User: The target is an ATLF-like domain-containing protein from Paenibacillus larvae, the bacterium behind American foulbrood in honeybees, and the sequence may be one domain of it. The binder is an 84-residue minibinder.
Target sequence: MVHRTETLLEQFISHIPRNILVGSVEKMNQDAAFIFTDNSLVFYDGNPDDLGFYNPAKKNLIIQINHEGHILKKDEVINTLFHEFGHTVDDLLFDNISLEKEFNEIYEEEKDNITIEEYIKEDSVEFFGGVFGYLYSPNLQQREQIQREAPKTCEFIKNLVENYPSL
Starting binder: MLKEDKELTKLFRGNILIIPRGLIIPAKKADDPDIFEEFLEAALDWARKEGYSDEEVEEYRQKLKNLFPQLRENAIRERDRKEQ

The two are predicted to dock like this:
């Protein structure tokens, strides 16, 4: 568990821009910003069927490495971590910009072009989190696919990230 | 091996918490006055077996202490849900 968590952390740190990583941690829960656990998410205010979630009330991110006694695939854990970190960034760095009119107009325009994952089409918040996750994914195919399918959303997110001040 | 890479890794290692399978508060024991000490003893035993240093064990203790009220409250809520 410890070794797998360290491997995931190395991939996460190497693919998310430094200003976003530092800025998020400074605003997250100072006791436990990231919790890695195989126990049910119900004990962390989450849904027991989820593989992870960002908790806006606690400002922390909870990720499963194993689910219901089964080892998760590395790509599943990475995708969940990056997706839920997208929600963290939306909430803590950009004041829930995924709910704003400008982003919602882009979401409505591009949501029907998405084939990489059905669940990110559900609403604008999931679209922000999901597109963010694929845009910075360690998987080159995922990065290329999301930029083809949601180019305006990707550009919107890139501009937010690039303009976020370094501390 | 850049300075920034080492500092970022240290920042994130100080901001993660690993909670292994089975380290939970049993719903039946959530009201037990000794449950915190039992939970903490089990967690610290796991951390020592994983090779945490004395400094890392103390840091883990403090993080678990701060997290415990949430874990206890959620265990009680899960118990009450099942009783309905």
């Amino acid at each position: 568990m410890v070794h797998r968590t360290e491997t995931l952390l190395e991939q996460f740190i190497s693919h998310i821009p430094r200003n976003i990583l530092v800025g998020s941690v400074e605003k997250m829960n100072q006791d436990a910003a990231f919790i890695f656990t195989d126990n049910s998410l119900v004990f962390y205010d989450g849904n027991p069927d989820d593989l992870g979630f960002y908790n806006p009330a606690k400002k922390n991110l909870i990720i499963q490495i194993n689910h219901e006694g089964h080892i998760l695939k590395k790509d599943e854990v990475i995708n969940t971590l990056f997706h839920e970190f997208g929600h963290t960034v939306d909430d803590l760095l950009f004041d829930n910009i995924s709910l704003e009119k400008e982003f919602n107009e882009i979401y409505e325009e591009e949501k029907d072009n998405i084939t990489i994952e059905e669940y990110i089409k559900e609403d604008s918040v999931e679209f922000f989190g999901g597109v963010f996750g694929y845009l910075y994914s360690p998987n080159l195919q995922q990065r290329e696919q999301i930029q083809r399918e949601a180019p305006k959303t990707c550009e919107f997110i890139k501009n937010l990230v690039e303009n976020y001040p370094s501390l | 091996m850049l300075k920034e890479d080492k500092e970022l890794t240290k920042l994130f290692r100080g901001n993660i918490l690993i909670i292994p399978r089975g380290l939970i508060i049993p719903a039946k024991k959530a009201d037990d006055p000794d449950i915190f000490e039992e939970f903490l003893e089990a967690a610290l035993d796991w951390a020592r077996k994983e090779g945490y240093s004395d400094e890392e064990v103390e840091e883990y203790r403090q993080k678990l202490k701060n997290l415990f009220p949430q874990l206890r409250e959620n265990a009680i809520r899960e118990r009450d849900r099942k009783e309905q």
Where does the binder sit?

Model: On a mostly greasy patch of the target. Helix residues such as Leu9, Ile13, Leu21 and Val25 lie beside an exposed strand, Phe34 to Thr37. Around them are Asn39, Val42, Phe43 and Tyr44, plus two acidic residues, Asp31 and Asp45. The binder's first helix covers the greasy helices, its short strand (Ile16 to Ile19) pairs with the target's strand, and its third helix runs past Asp31, Phe43 and Asp45. Structures and binding effects alike come from a prediction model's assessment of the interface; none of it is measured.

User: Take Thr9→Ile/Pro20→Val/Leu71→Ala. In the starting design, Thr9 on the first helix grazes the target's Ile13, Pro20 in the loop after the strand makes a backbone hydrogen bond to Asn39, and Leu71 on the third helix rests on Phe43 and Tyr44. Which is predicted to bind more tightly, this mutant or the starting design?

Model: The starting design, by a large predicted margin, so it remains the running best. The model finds no trustworthy pose for the mutant, so there are no new contacts to read. Alanine offers Phe43 and Tyr44 much less greasy surface than leucine, which may contribute, but the three mutations can't be separated.

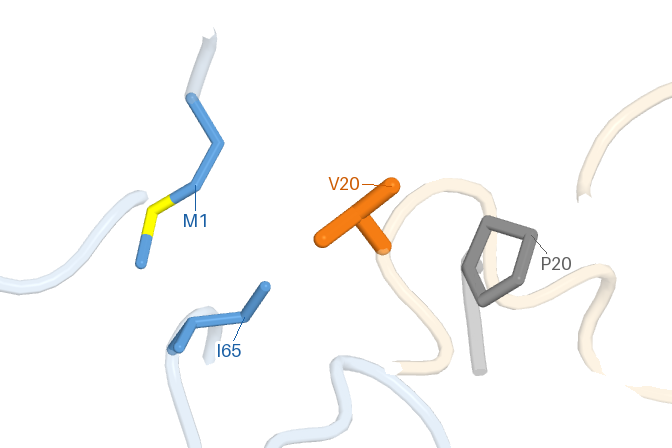
Binder mutation Pro20→Val near the target's Met1 and Ile65, with the old side chain in gray, the new one in orange and the target's residues in blue. Each close-up shows one of several predicted models, with close polar atoms joined by dashes; a bond that most other predictions lack is treated as absent in the text.

User: Next, Leu8→Glu/Ile16→Thr. Leu8, on the first helix, sits against the target's Ile13, Arg18 and Leu21; Ile16, on the strand, sits against Leu9, Phe34 and Phe36. What does this pair do to the predicted interaction?

Model: It loosens it severely, and neither mutation is kept. Again the predicted complex is too uncertain to give contacts. Both mutations put polar side chains where the target is largely greasy, a likely reason for the loss, though the pair doesn't show which one matters more.

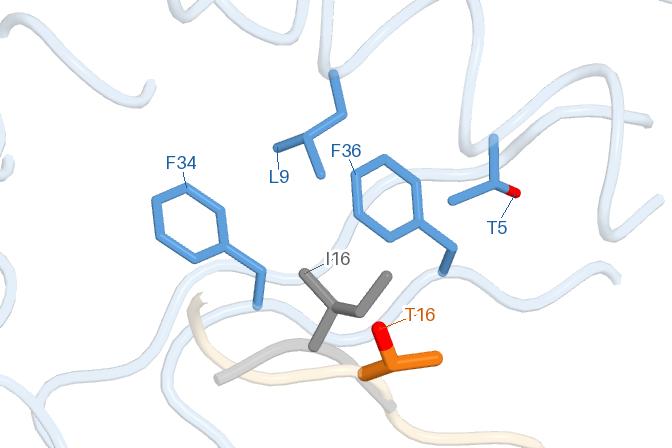
Binder mutation Ile16→Thr, laid onto the earlier design's pose, near the target's Thr5, Leu9, Phe34 and Phe36.

User: What about Asn66→Arg alone? Asn66 is on the third helix, touching the target's Asp31 and hydrogen-bonding to it. Is predicted binding gained or reduced?

Model: Reduced, clearly though not drastically, so Asn66 stays. Arg66 still touches Asp31 and now forms a salt bridge with it. On paper that looks like an improvement, and the contacts don't explain why the prediction falls.

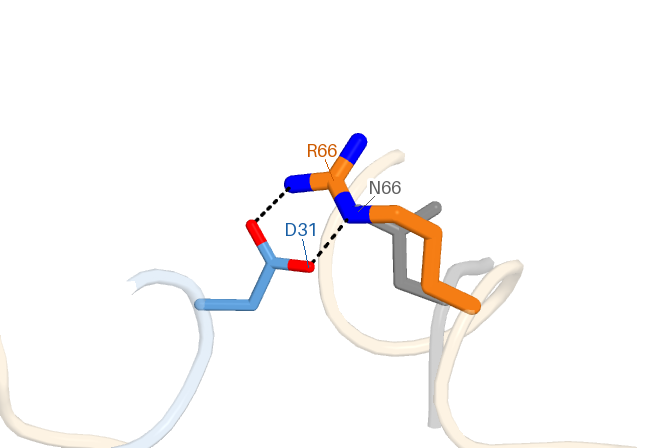
Binder mutation Asn66→Arg beside the target's Asp31.

User: Now Glu4→Ile/Lys63→Arg. Glu4, near the start of the first helix, has no steady contact with the target, and Lys63, on the third helix, only brushes Asp31. Does the mutant or the running best come out as the tighter predicted binder?

Model: The running best does, by a plain margin, and it carries on unchanged. In the mutant, Ile4 lies against the target's Glu10, while the Arg63 side chain touches Asp31 and hydrogen-bonds to its backbone. A greasy side chain is a poor match for a charged glutamate, which may be part of the cost, but the new contacts don't settle it.

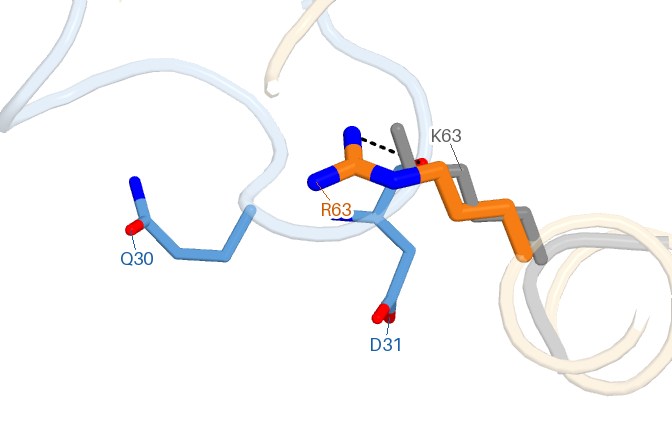
Binder mutation Lys63→Arg near the target's Gln30 and Asp31.

User: Consider Phe12→Trp/Leu23→Asp. The binder's Phe12, on the first helix, is surrounded by the target's Leu9, Phe12, Ile13, Leu21, Val25 and Phe34. Leu23, in the loop, makes a backbone hydrogen bond to Asn39. What is the predicted effect on the interaction?

Model: A large weakening, so both original residues stay. The model can't place this mutant with confidence. Tryptophan is bulkier than phenylalanine and may not fit such a crowded greasy pocket, but Leu23→Asp changes at the same time, so the blame can't be assigned.

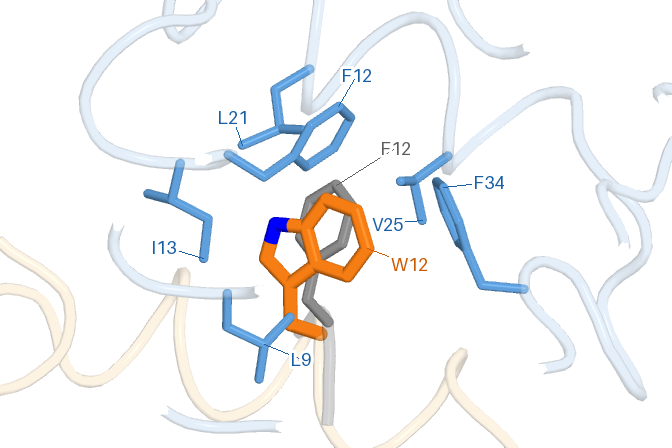
Binder mutation Phe12→Trp among the target's Leu9, Phe12, Ile13, Leu21, Val25 and Phe34.

User: Then Glu78→Arg by itself. Glu78, towards the end of the third helix, rests on the target's Val42. Is binding predicted to be gained or reduced?

Model: Gained, by a plain margin, so Arg78 is carried forward in a new running best. It rests on Phe43 instead of Val42. Nearby, the Asn74 side chain now hydrogen-bonds to the backbone of Val42 rather than Phe43, Gln70 loses its hydrogen bond to Asp45, and Leu71 loses Phe43. The contact list alone doesn't account for the gain. One possibility is that positive charge suits a region containing the acidic Asp45, although Arg78 shows no direct contact with it.

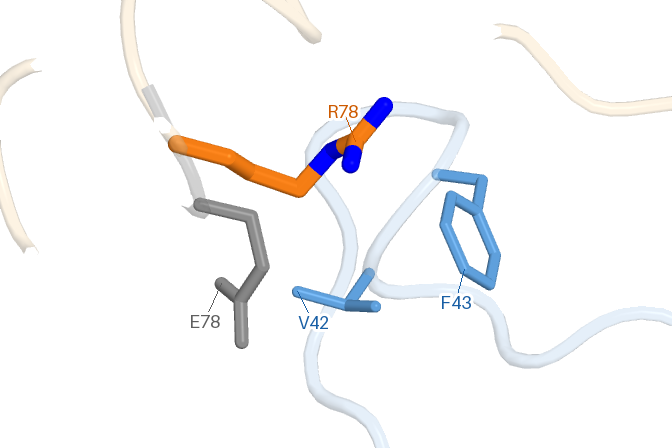
Binder mutation Glu78→Arg near the target's Val42 and Phe43.

User: Back to the strand with Ile16→Asp. Ile16 still lies against the target's Leu9, Phe34 and Phe36. Compared with the running best, which is the tighter predicted binder?

Model: The running best, by far, and Ile16 stays. Asp16 only grazes Leu9, Phe34, Phe36 and Asp31. The likely reason is simple: a charged side chain has replaced a greasy one among greasy neighbours, and no partner of opposite charge appears.

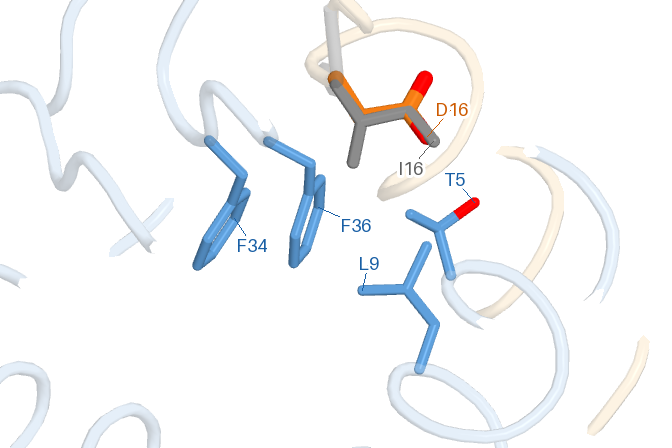
Binder mutation Ile16→Asp near the target's Thr5, Leu9, Phe34 and Phe36.

User: And Ile19→His/Lys63→Phe? Ile19, at the end of the strand, rests on the target's Ile35 and Tyr44 while its backbone hydrogen-bonds to Phe36, Thr37 and Asp38. Lys63 brushes Asp31. What does the mutant do to the predicted interaction?

Model: It loosens it greatly, and neither mutation is carried forward. No dependable pose emerges. Histidine is more polar than isoleucine and so a weaker match for Ile35, while Phe63 gives up a positive charge near Asp31. Either could matter; the pair doesn't tell them apart.

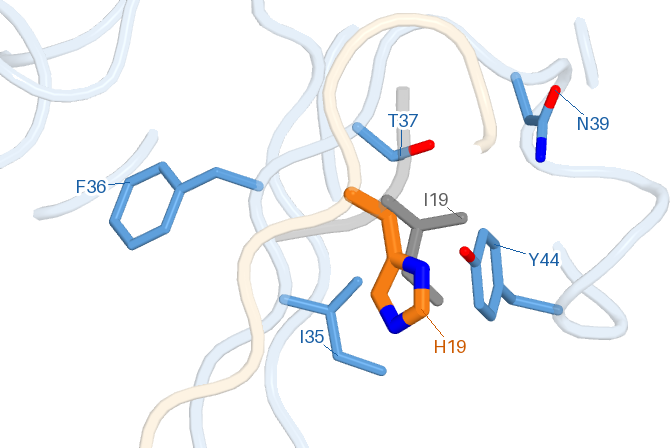
Binder mutation Ile19→His near the target's Ile35, Phe36, Thr37, Asn39 and Tyr44.

User: Try Ile16→Val/Leu67→Phe. Ile16 has the greasy contacts already described, and Leu67, on the third helix, rests on the target's Ile35. Gained or reduced, according to the prediction?

Model: Gained, plainly, so both mutations join the running best. Val16 keeps Leu9 and Phe36 but loses its steady contact with Phe34. Phe67 reaches Ala32, Ile35 and Tyr44, and Gln70 picks up a hydrogen bond to Asn60. The larger aromatic ring at 67 covers more of the target, which may help, but the two mutations were not tried separately.

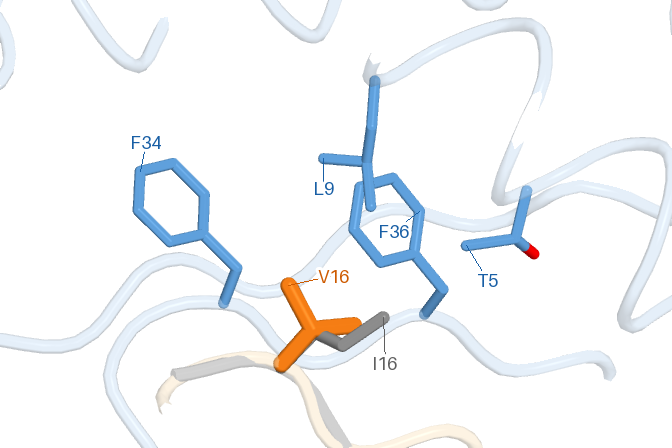
Binder mutation Ile16→Val near the target's Thr5, Leu9, Phe34 and Phe36.

User: Return to position 66 with Asn66→Glu. Asn66 hydrogen-bonds to the target's Asp31. Which has the tighter predicted binding, the mutant or the running best?

Model: The running best, by a wide margin, so Asn66 remains. Glu66 still touches Asp31, but that sets two negative charges side by side, and their repulsion is the likely cause. Further along the helix, Asn74 also loses its hydrogen bonds to Asp45 and to the backbone of Val42.

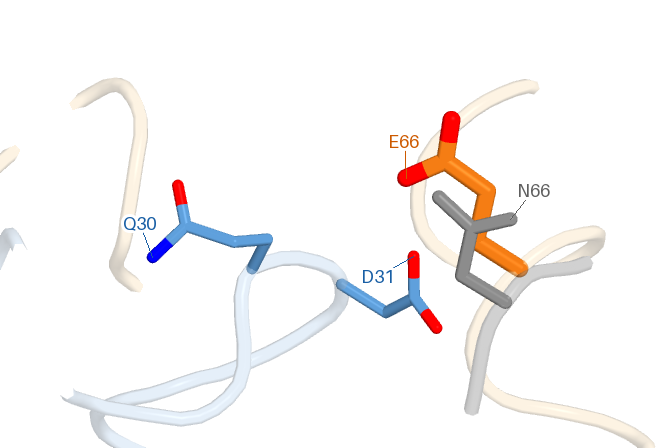
Binder mutation Asn66→Glu near the target's Gln30 and Asp31.

User: Now Leu17→Ala/Arg81→Gln. Leu17, on the strand, pairs backbone to backbone with the target's Phe34 and Phe36 and lays its side chain on Ile35. Arg81, on the third helix, grazes Val42. What happens to the predicted interaction?

Model: It weakens a great deal, and both mutations are dropped. Ala17 keeps the backbone pairing but loses Ile35, and Gln81 has no steady contact. Asn74 also loses its hydrogen bonds to Asp45 and the Val42 backbone. Alanine's smaller greasy surface is a plausible contributor, with Arg81→Gln as a second suspect.

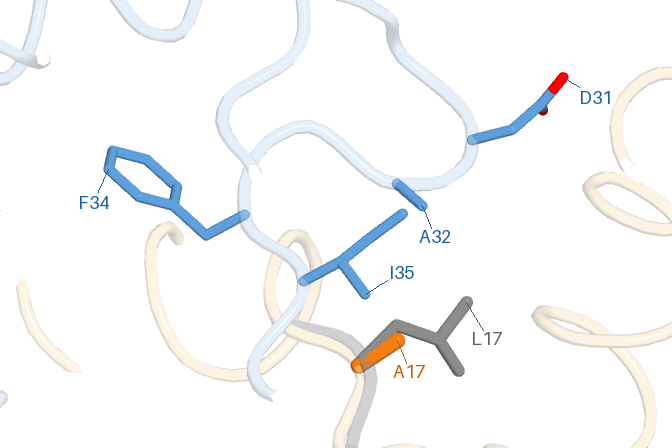
Binder mutation Leu17→Ala near the target's Asp31, Ala32, Phe34 and Ile35.

User: Next is Phe12→Leu/Gln70→Tyr/Leu71→Tyr. The binder's Phe12 rests on the target's Phe12, Ile13, Leu21, Val25 and Phe34. On the third helix, Gln70 touches Lys58 and hydrogen-bonds to Asn60, and Leu71 rests on Tyr44. Is predicted binding gained or reduced?

Model: Gained, by a plain margin, and all three mutations are carried forward. Leu12 gives up Val25 but touches Leu9 and keeps the rest. Tyr70 touches Ala32, Ile35, Tyr44, Lys58 and Asn60, still hydrogen-bonding to Asn60. Tyr71 rests on Phe43 and Tyr44 and hydrogen-bonds to Asn39 and Tyr44. Some contacts made by Asn15, Ile19 and Ile24 disappear. Tyrosine can offer both a ring and a polar hydroxyl, which suits this mixed surface, but the three shares of the gain are unknown.

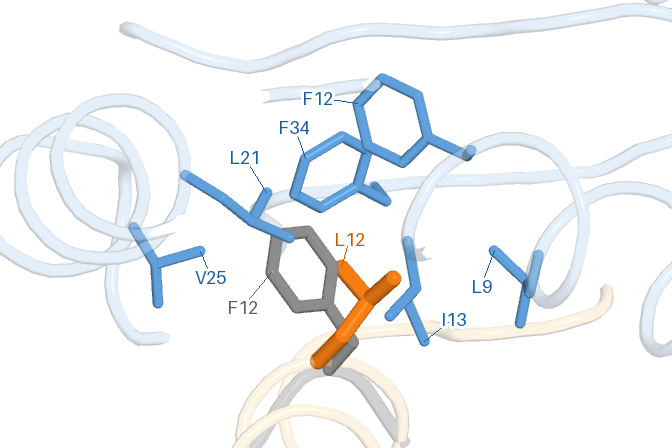
Binder mutation Phe12→Leu among the target's Leu9, Phe12, Ile13, Leu21, Val25 and Phe34.

User: Consider Leu17→Ile/Leu23→Phe/Arg78→Glu. Leu17 pairs its backbone with the target's Phe34 and Phe36, Leu23 hydrogen-bonds through its backbone to Asn39, and Arg78 rests on Val42 and Phe43. Does this mutant or the running best bind more tightly in the prediction?

Model: The running best, plainly, so none of the three is kept. Ile17 holds the backbone pairing and adds Ile35, and Phe23 keeps its bond to Asn39. Glu78, however, has no steady contact, and Tyr71 loses its hydrogen bond to Asn39. The lost contacts at 78 are a reasonable suspect, though the other mutations may contribute.

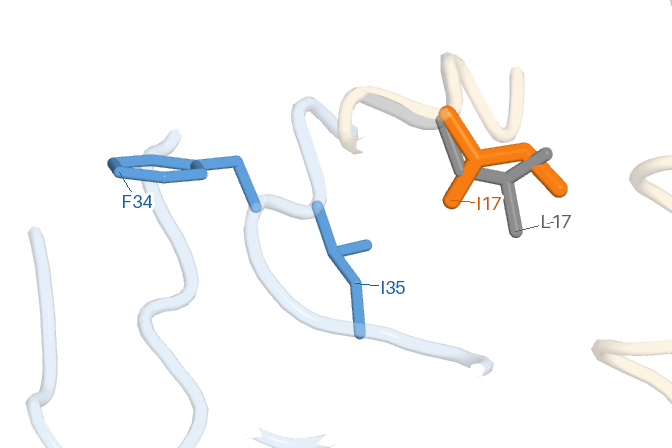
Binder mutation Leu17→Ile near the target's Phe34 and Ile35.

User: What about Leu11→Asn/Asn74→His? Leu11, on the first helix, rests on the target's Val22 and Val25. Asn74, on the third, touches Tyr44, and its side chain hydrogen-bonds to the backbone of Phe43. What is the predicted effect?

Model: The interaction loosens sharply, and both original residues stay. The model gives no reliable arrangement to inspect. Polar asparagine is a poor partner for two valines, and histidine may not replace Asn74's hydrogen bond, but the pair leaves the cause open.

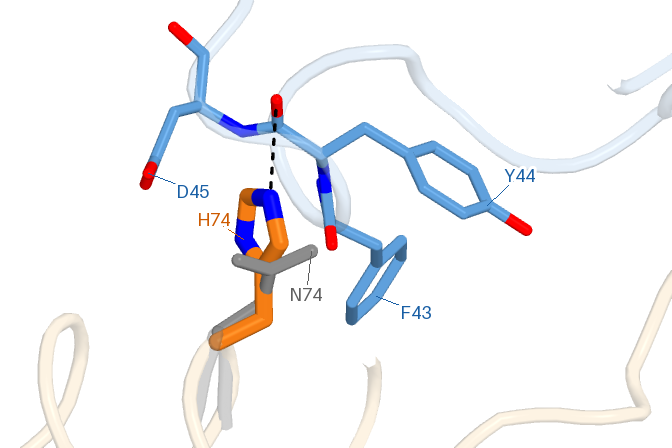
Binder mutation Asn74→His near the target's Phe43, Tyr44 and Asp45.

User: And Asn66→Gln alone? Asn66 now touches the target's Asp31 without a steady hydrogen bond. Is predicted binding gained or reduced?

Model: Neither; it is about the same, and the running best keeps Asn66. Gln66 touches Asp31 just as asparagine does. The two side chains are both neutral and polar, differing mainly in length, which fits the lack of change.

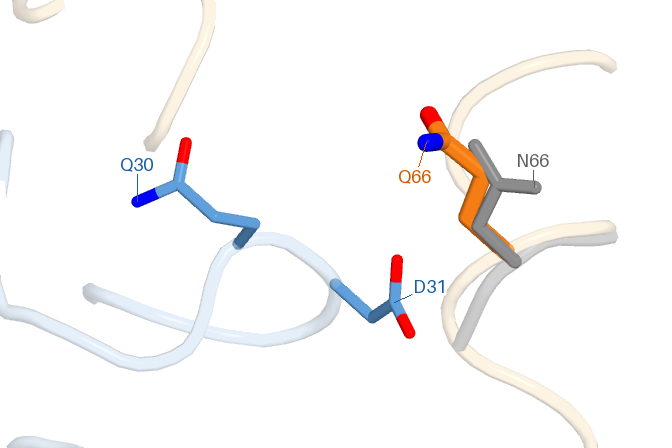
Binder mutation Asn66→Gln near the target's Gln30 and Asp31.

User: Which design is the overall best, then?

Model: The one carrying Phe12→Leu, Ile16→Val, Leu67→Phe, Gln70→Tyr, Leu71→Tyr and Glu78→Arg. Its predicted binding is far better than the starting design's, and its modelled interface is confident. Whether it binds in reality is unknown.
Final binder: MLKEDKELTKLLRGNVLIIPRGLIIPAKKADDPDIFEEFLEAALDWARKEGYSDEEVEEYRQKLKNFFPYYRENAIRRRDRKEQ

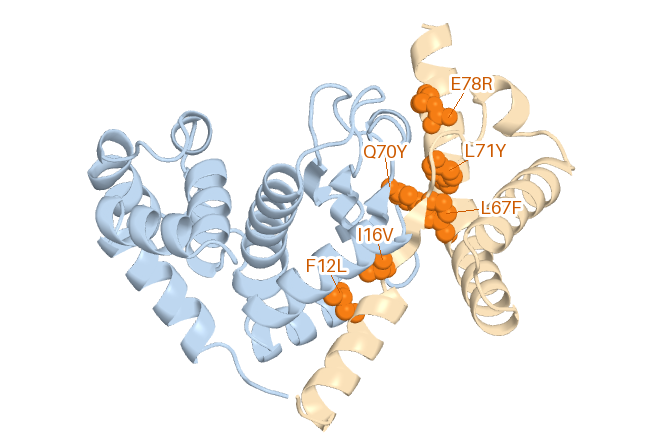
The whole final complex, with the target in pale blue, the binder in pale orange and the side chains that differ from the start as orange spheres.

User: What does this target want from a binder?

Model: The predictions favor a greasy first helix and strand. Binder positions 8, 11, 12 and 16 face the target's greasy residues. At 16, isoleucine and valine both appear in favored designs, while aspartate alone is very costly. Polar residues at 8 and 11 appear only in badly weakened mutants, always with a partner mutation. At 12, leucine sits in the best design and tryptophan in a poor one, both in combinations. Leucine at 17 is the safest choice seen, with its backbone pairing to the target's strand.

On the third helix, the predictions favor aromatic residues at 67, 70 and 71, over Ile35, Tyr44 and their neighbours, though their separate contributions are untested. Position 66, beside Asp31, wants a small neutral polar residue: asparagine and glutamine look equivalent, arginine is worse despite its salt bridge, and glutamate is much worse. Arginine at 78 is favored over glutamate, and keeping Asn74 and the Arg77 salt bridge to Asp45 seems prudent. Above all, avoid negative charge near Asp31 and polar or charged side chains against the greasy patch.